Nanobody mutations against a TraR/DksA family regulator

The target was a TraR/DksA family transcriptional regulator from Candidatus Yanofskybacteria, possibly one domain of it: MPTNIREILRAKLAQTNDEIKRARGELPAQTNRLDPASRAAEMERRNKVAADLNRLAAQDKGIRLALEKVEDDTYGICRDCGGPISPARLAALPWAILCITCQEKQDK

The starting binder was a nanobody (VHH): EVQLQASGGGLVQAGGSLRLSCAASRSVSSIPFIGWYRQAPGKQRELVASILSTGNTYYPDSVKGRFAISRDNAENTVYLQMNSLKPEDTAVYYCNTHINVESGFWGQGTQVTVSS

The site centred on the target's D73–P84 loop, beside helix residue D72. At the start, the binder's F33 (CDR1) lay against target I77. In CDR2, S50 and N56 hydrogen-bonded to the target backbone at G82 and D80 respectively, L52 rested on G82, and Y58 covered C81–P84. Numbering is sequential along each chain, not an antibody scheme, and all mutations were in the binder. Every structure and binding outcome here was computed rather than measured.

With Y58W and T97H, binding was expected to increase over the starting design. W58 covered the same target stretch as tyrosine, and its broader ring plausibly suited the flat backbone exposed by G82 and G83. In CDR3, H97 grazed target D73, binder H98 gained a hydrogen bond to D73, and binder I99 reached target T74. Neither mutation could be credited alone, and the pair became the working design.

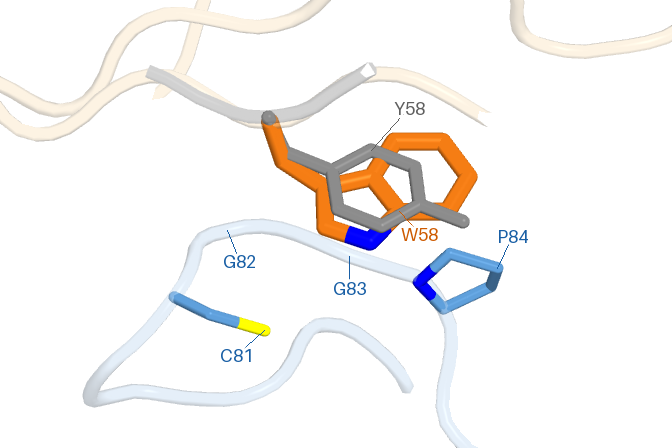
Y58W beside target C81–P84, with the old side chain gray, the new one orange and target residues blue. These views use one predicted model apiece and draw its polar contacts as dashes; the text goes by what most predictions agree on, which may be fewer bonds.

Should N56D and W58A be adopted, the target was predicted to be held far more weakly. No reliable bound arrangement emerged. Alanine removed the ring covering target C81–P84, while aspartate could not donate asparagine's hydrogen bond and brought negative charge near target D80. Either could have been responsible, and neither was kept.

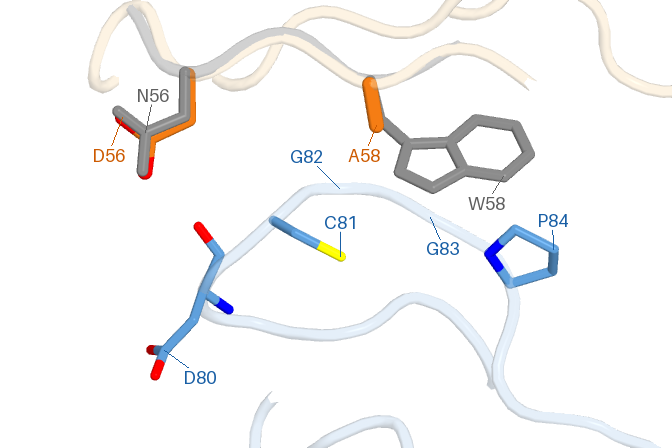
W58A and N56D near target D80–P84, with the mutant laid onto the earlier design's pose.

Given I99P, predicted binding stayed about level. Isoleucine had spanned target T74–I77, whereas proline met only I77. A stiffer CDR3 may have offset the lost contact. The working design retained I99.

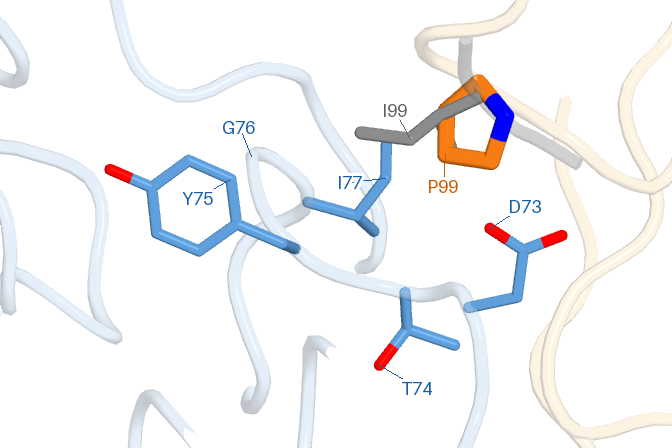
I99P beside target D73–I77.

Once S50N and T57V were introduced, binding was expected to decrease relative to the working design. N50 preserved the hydrogen bond to target G82, and V57, like threonine, only brushed C81. Binder P32 and F33 took up contact with target T74 as I99 lost it. This suggested a small shift in seating but did not clearly explain the decline. Both mutations were dropped.

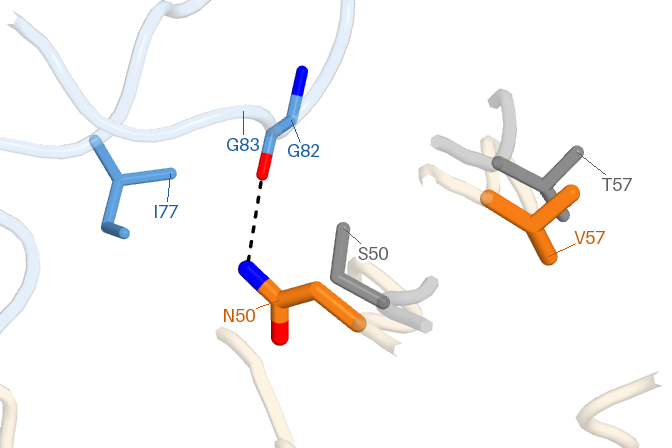
S50N and T57V near target I77, G82 and G83.

With S50L and L52H, the modelled hold on the target was much weaker, and the binder could not be placed with confidence. Leucine lacked the hydroxyl that had bonded to target G82, and histidine put a polar ring where L52 had lain against C81 and G82. Both were plausible costs, and the pair was discarded.

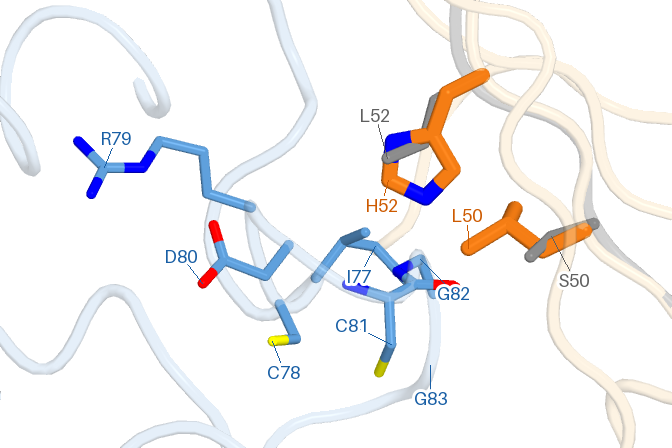
L52H and S50L near target I77–G83, with the mutant laid onto the earlier design's pose.

Predicted binding, given L52F and T57I, dropped steeply. The model offered no dependable complex. Position 57 had been marginal to the interface, so a rigid ring fitting poorly against target C81 and G82 seemed the likelier cause, though this was not isolated. The working design stood.

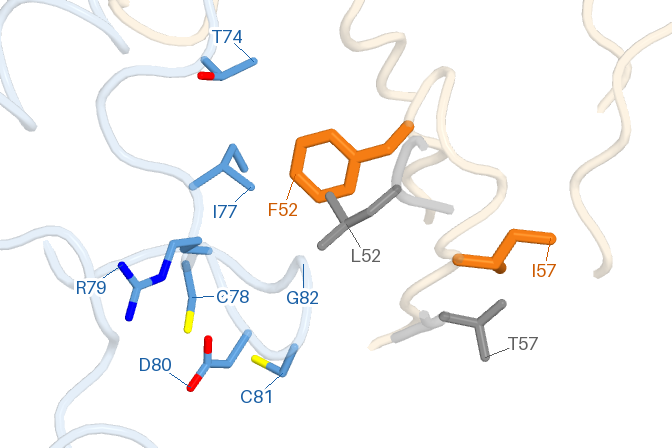
L52F and T57I near target T74 and I77–G82.

For L52M alone, binding was expected to decrease. Methionine kept contact with target G82 but traded C81 for R79, and binder I99 lost target T74. Since both side chains are hydrophobic, leucine's compact, branched shape probably mattered. L52 stayed.

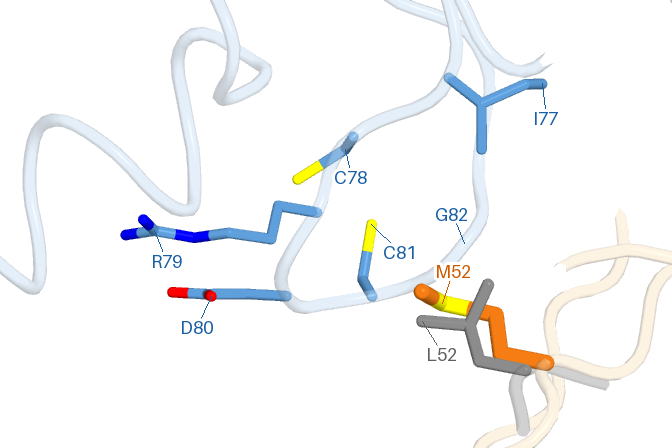
L52M beside target I77–G82.

With T54S and H98G, the target was predicted to be held more tightly. Position 54 in CDR2 made no lasting contact either way. G98 gave up histidine's hydrogen bond to target D73 and only skimmed D73 and I77, but binder H97 now sat against D73, while I99 withdrew from target T74 and G76. Glycine may have let CDR3 settle more comfortably, although a contribution from S54 could not be excluded. Both mutations entered the working design.

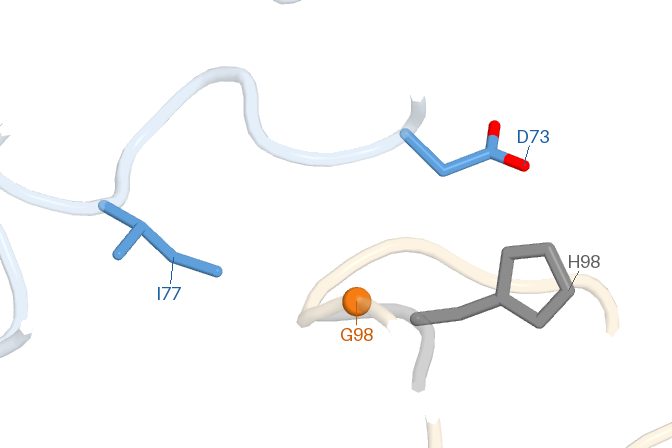
H98G beside target D73 and I77.

Given S50R and I99V, computed binding fell sharply, with no trustworthy placement of the binder. Arginine was probably too long for the spot where serine had bonded to target G82. Valine also shortened the side chain that met target I77, so the effects could not be separated. Neither was retained.

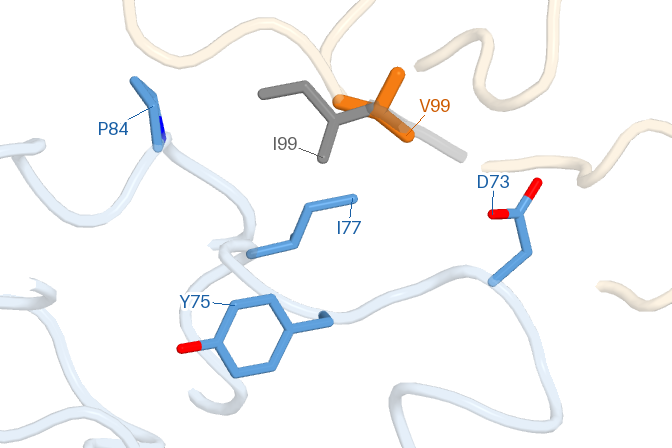
I99V near target D73, Y75, I77 and P84.

Once L52W and N56K were introduced, binding was expected to decrease greatly. The bound geometry became uncertain. Tryptophan may have crowded target D80–G82, where leucine had nestled. Lysine's charge might seem to suit D80, but N56 had bonded to that residue's backbone, which a long, flexible chain would not necessarily do. The pair was set aside.

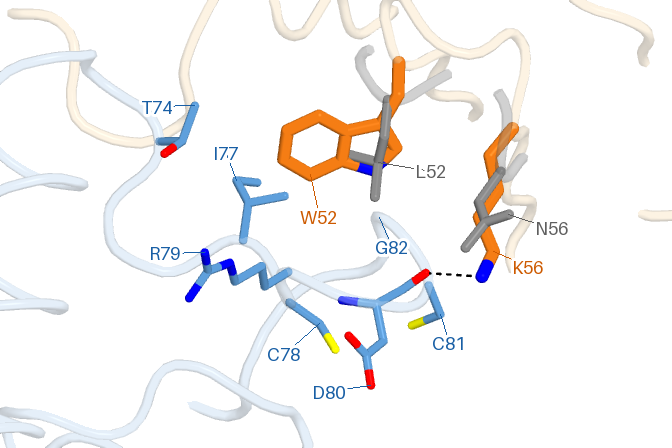
L52W and N56K near target T74 and I77–G82.

Should L52N and W58F be adopted, the predicted hold on the target would be far weaker. No convincing complex formed in the model. Asparagine resembles leucine in size but is polar, and phenylalanine offered less surface than tryptophan to target C81–P84, so two neighbouring nonpolar contacts may have suffered together. Both were left out.

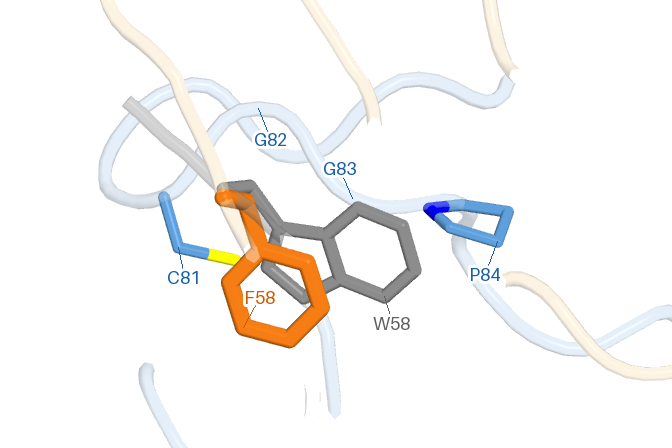
W58F beside target C81–P84.

Modelled binding, given F33L and W58A, dropped heavily, and the binder's position was left unresolved. The mutant had lost the aromatic rings facing both target I77 and C81–P84. This echoed the earlier W58A result, though alanine again came with another mutation. The working design was unchanged.

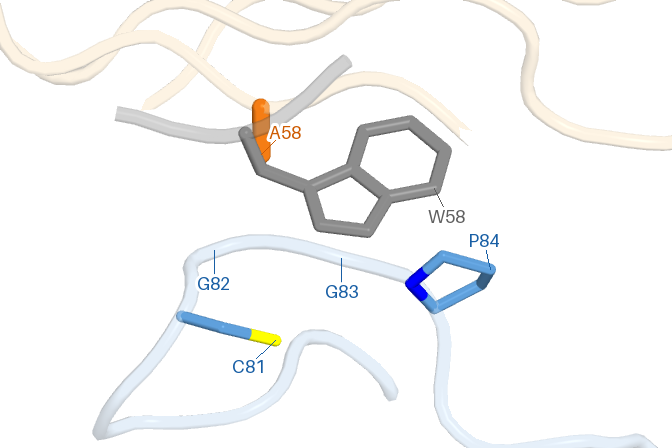
W58A beside target C81–P84.

For N56Y, binding was expected to decrease. Tyrosine made only glancing contact with target D80, and the backbone hydrogen bond disappeared. This single mutation suggested that a short, well-placed donor was worth more here than added bulk. N56 was kept.

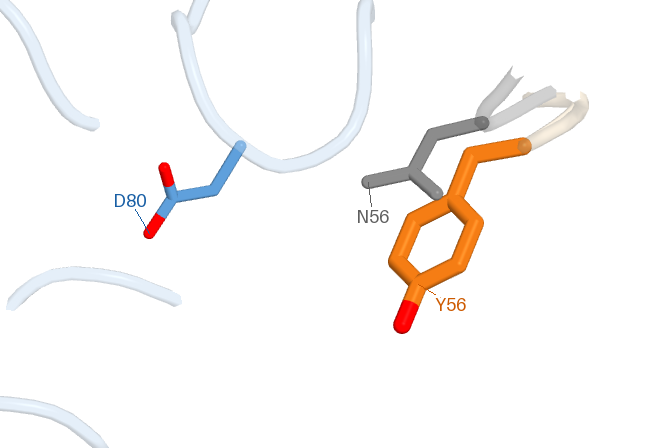
N56Y beside target D80.

With F33V, the target was predicted to be held much more weakly. Valine still met target I77 and added T74, while binder P32 reached T74 and I99 reached G76. However, binder L52 lost target D80 and C81. The phenyl ring apparently helped to seat CDR2 against the loop, and the new contacts did not compensate. F33 remained.

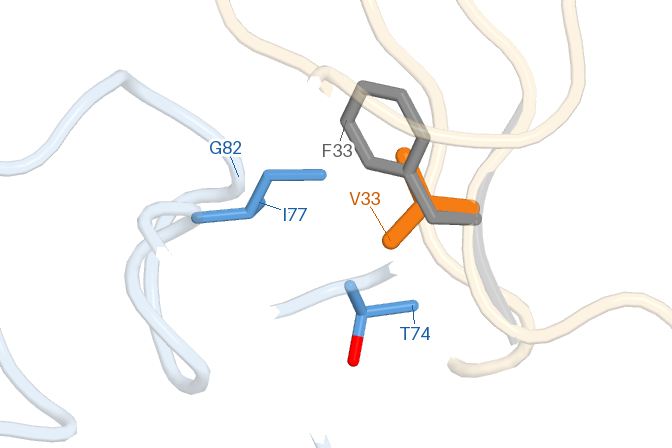
F33V near target T74, I77 and G82.

Given I99P, now alongside S54 and G98, predicted binding rose. Both isoleucine and proline met only target I77, so contacts alone did not explain the gain. Unlike in the earlier attempt, isoleucine had no wider footprint to lose, and proline may have usefully stiffened the loop beside the flexible glycine. P99 joined the working design.

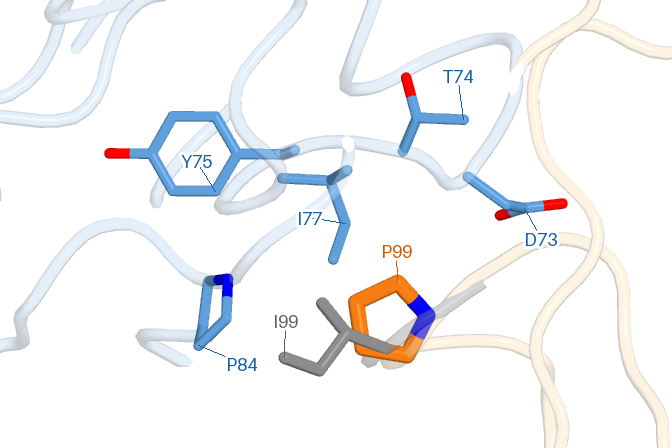
I99P near target D73, T74, Y75, I77 and P84.

Once F33R and W58Y were introduced, binding was expected to decrease substantially. R33 still lay against target I77 and added a hydrogen bond to the G82 backbone, while Y58 covered C81–P84 as tryptophan had. Binder E1 also came near the like-charged target D73. Placing a charge against I77, shrinking the ring and that repulsion could each have contributed. Neither mutation was kept.

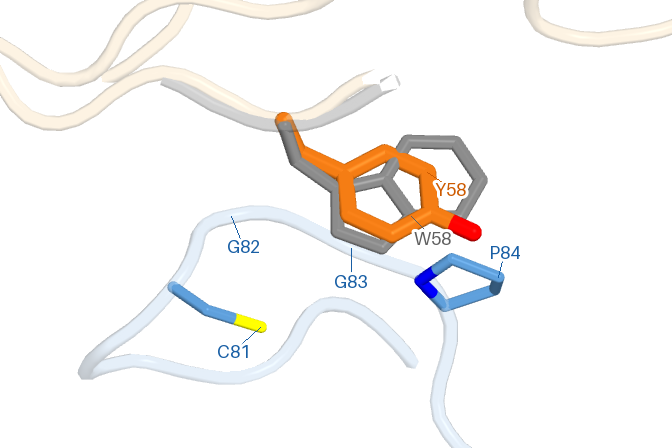
W58Y beside target C81–P84.

The best design overall carried T54S, Y58W, T97H, H98G and I99P, and was predicted to bind far better than the start, with moderate confidence in its interface: EVQLQASGGGLVQAGGSLRLSCAASRSVSSIPFIGWYRQAPGKQRELVASILSSGNTWYPDSVKGRFAISRDNAENTVYLQMNSLKPEDTAVYYCNHGPNVESGFWGQGTQVTVSS

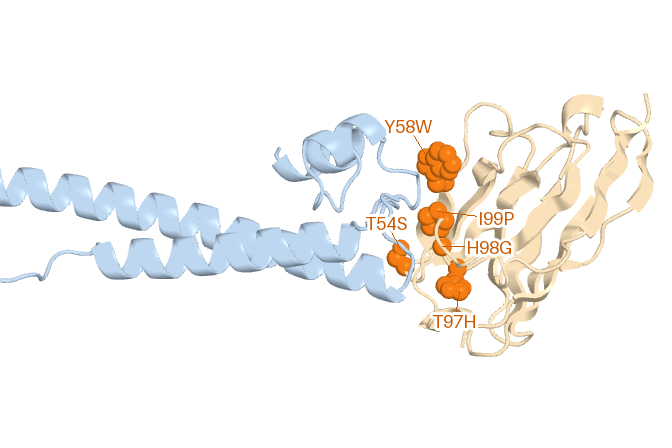
The whole final complex, with the target pale blue, the binder pale orange and side chains that differ from the start as orange spheres.

For this target, the predictions favored close-fitting nonpolar side chains along the loop, with short polar ones bonding to its backbone. That meant phenylalanine at binder position 33 against target I77, leucine at 52 against D80–G82, and tryptophan at 58 across C81–P84, with serine at 50 and asparagine at 56 bonding to G82 and D80. The support was most direct for F33, L52 and N56, each of which was mutated alone. In the favored CDR3, H97 hydrogen-bonded to target D73, and G98 preceded a P99 resting on I77. Binder N100 met target M1 and bonded to the Y75 backbone, and V101 lay against D73, though neither was varied.

The predictions disfavored shrinking F33, reshaping L52 or replacing N56 with a ring. Larger residues at 50, smaller ones at 58 and charges at 33 or 56 also fared poorly, though only in paired mutants. Extra contacts did not guarantee a predicted gain, and a mutation that was neutral in one background could help in another.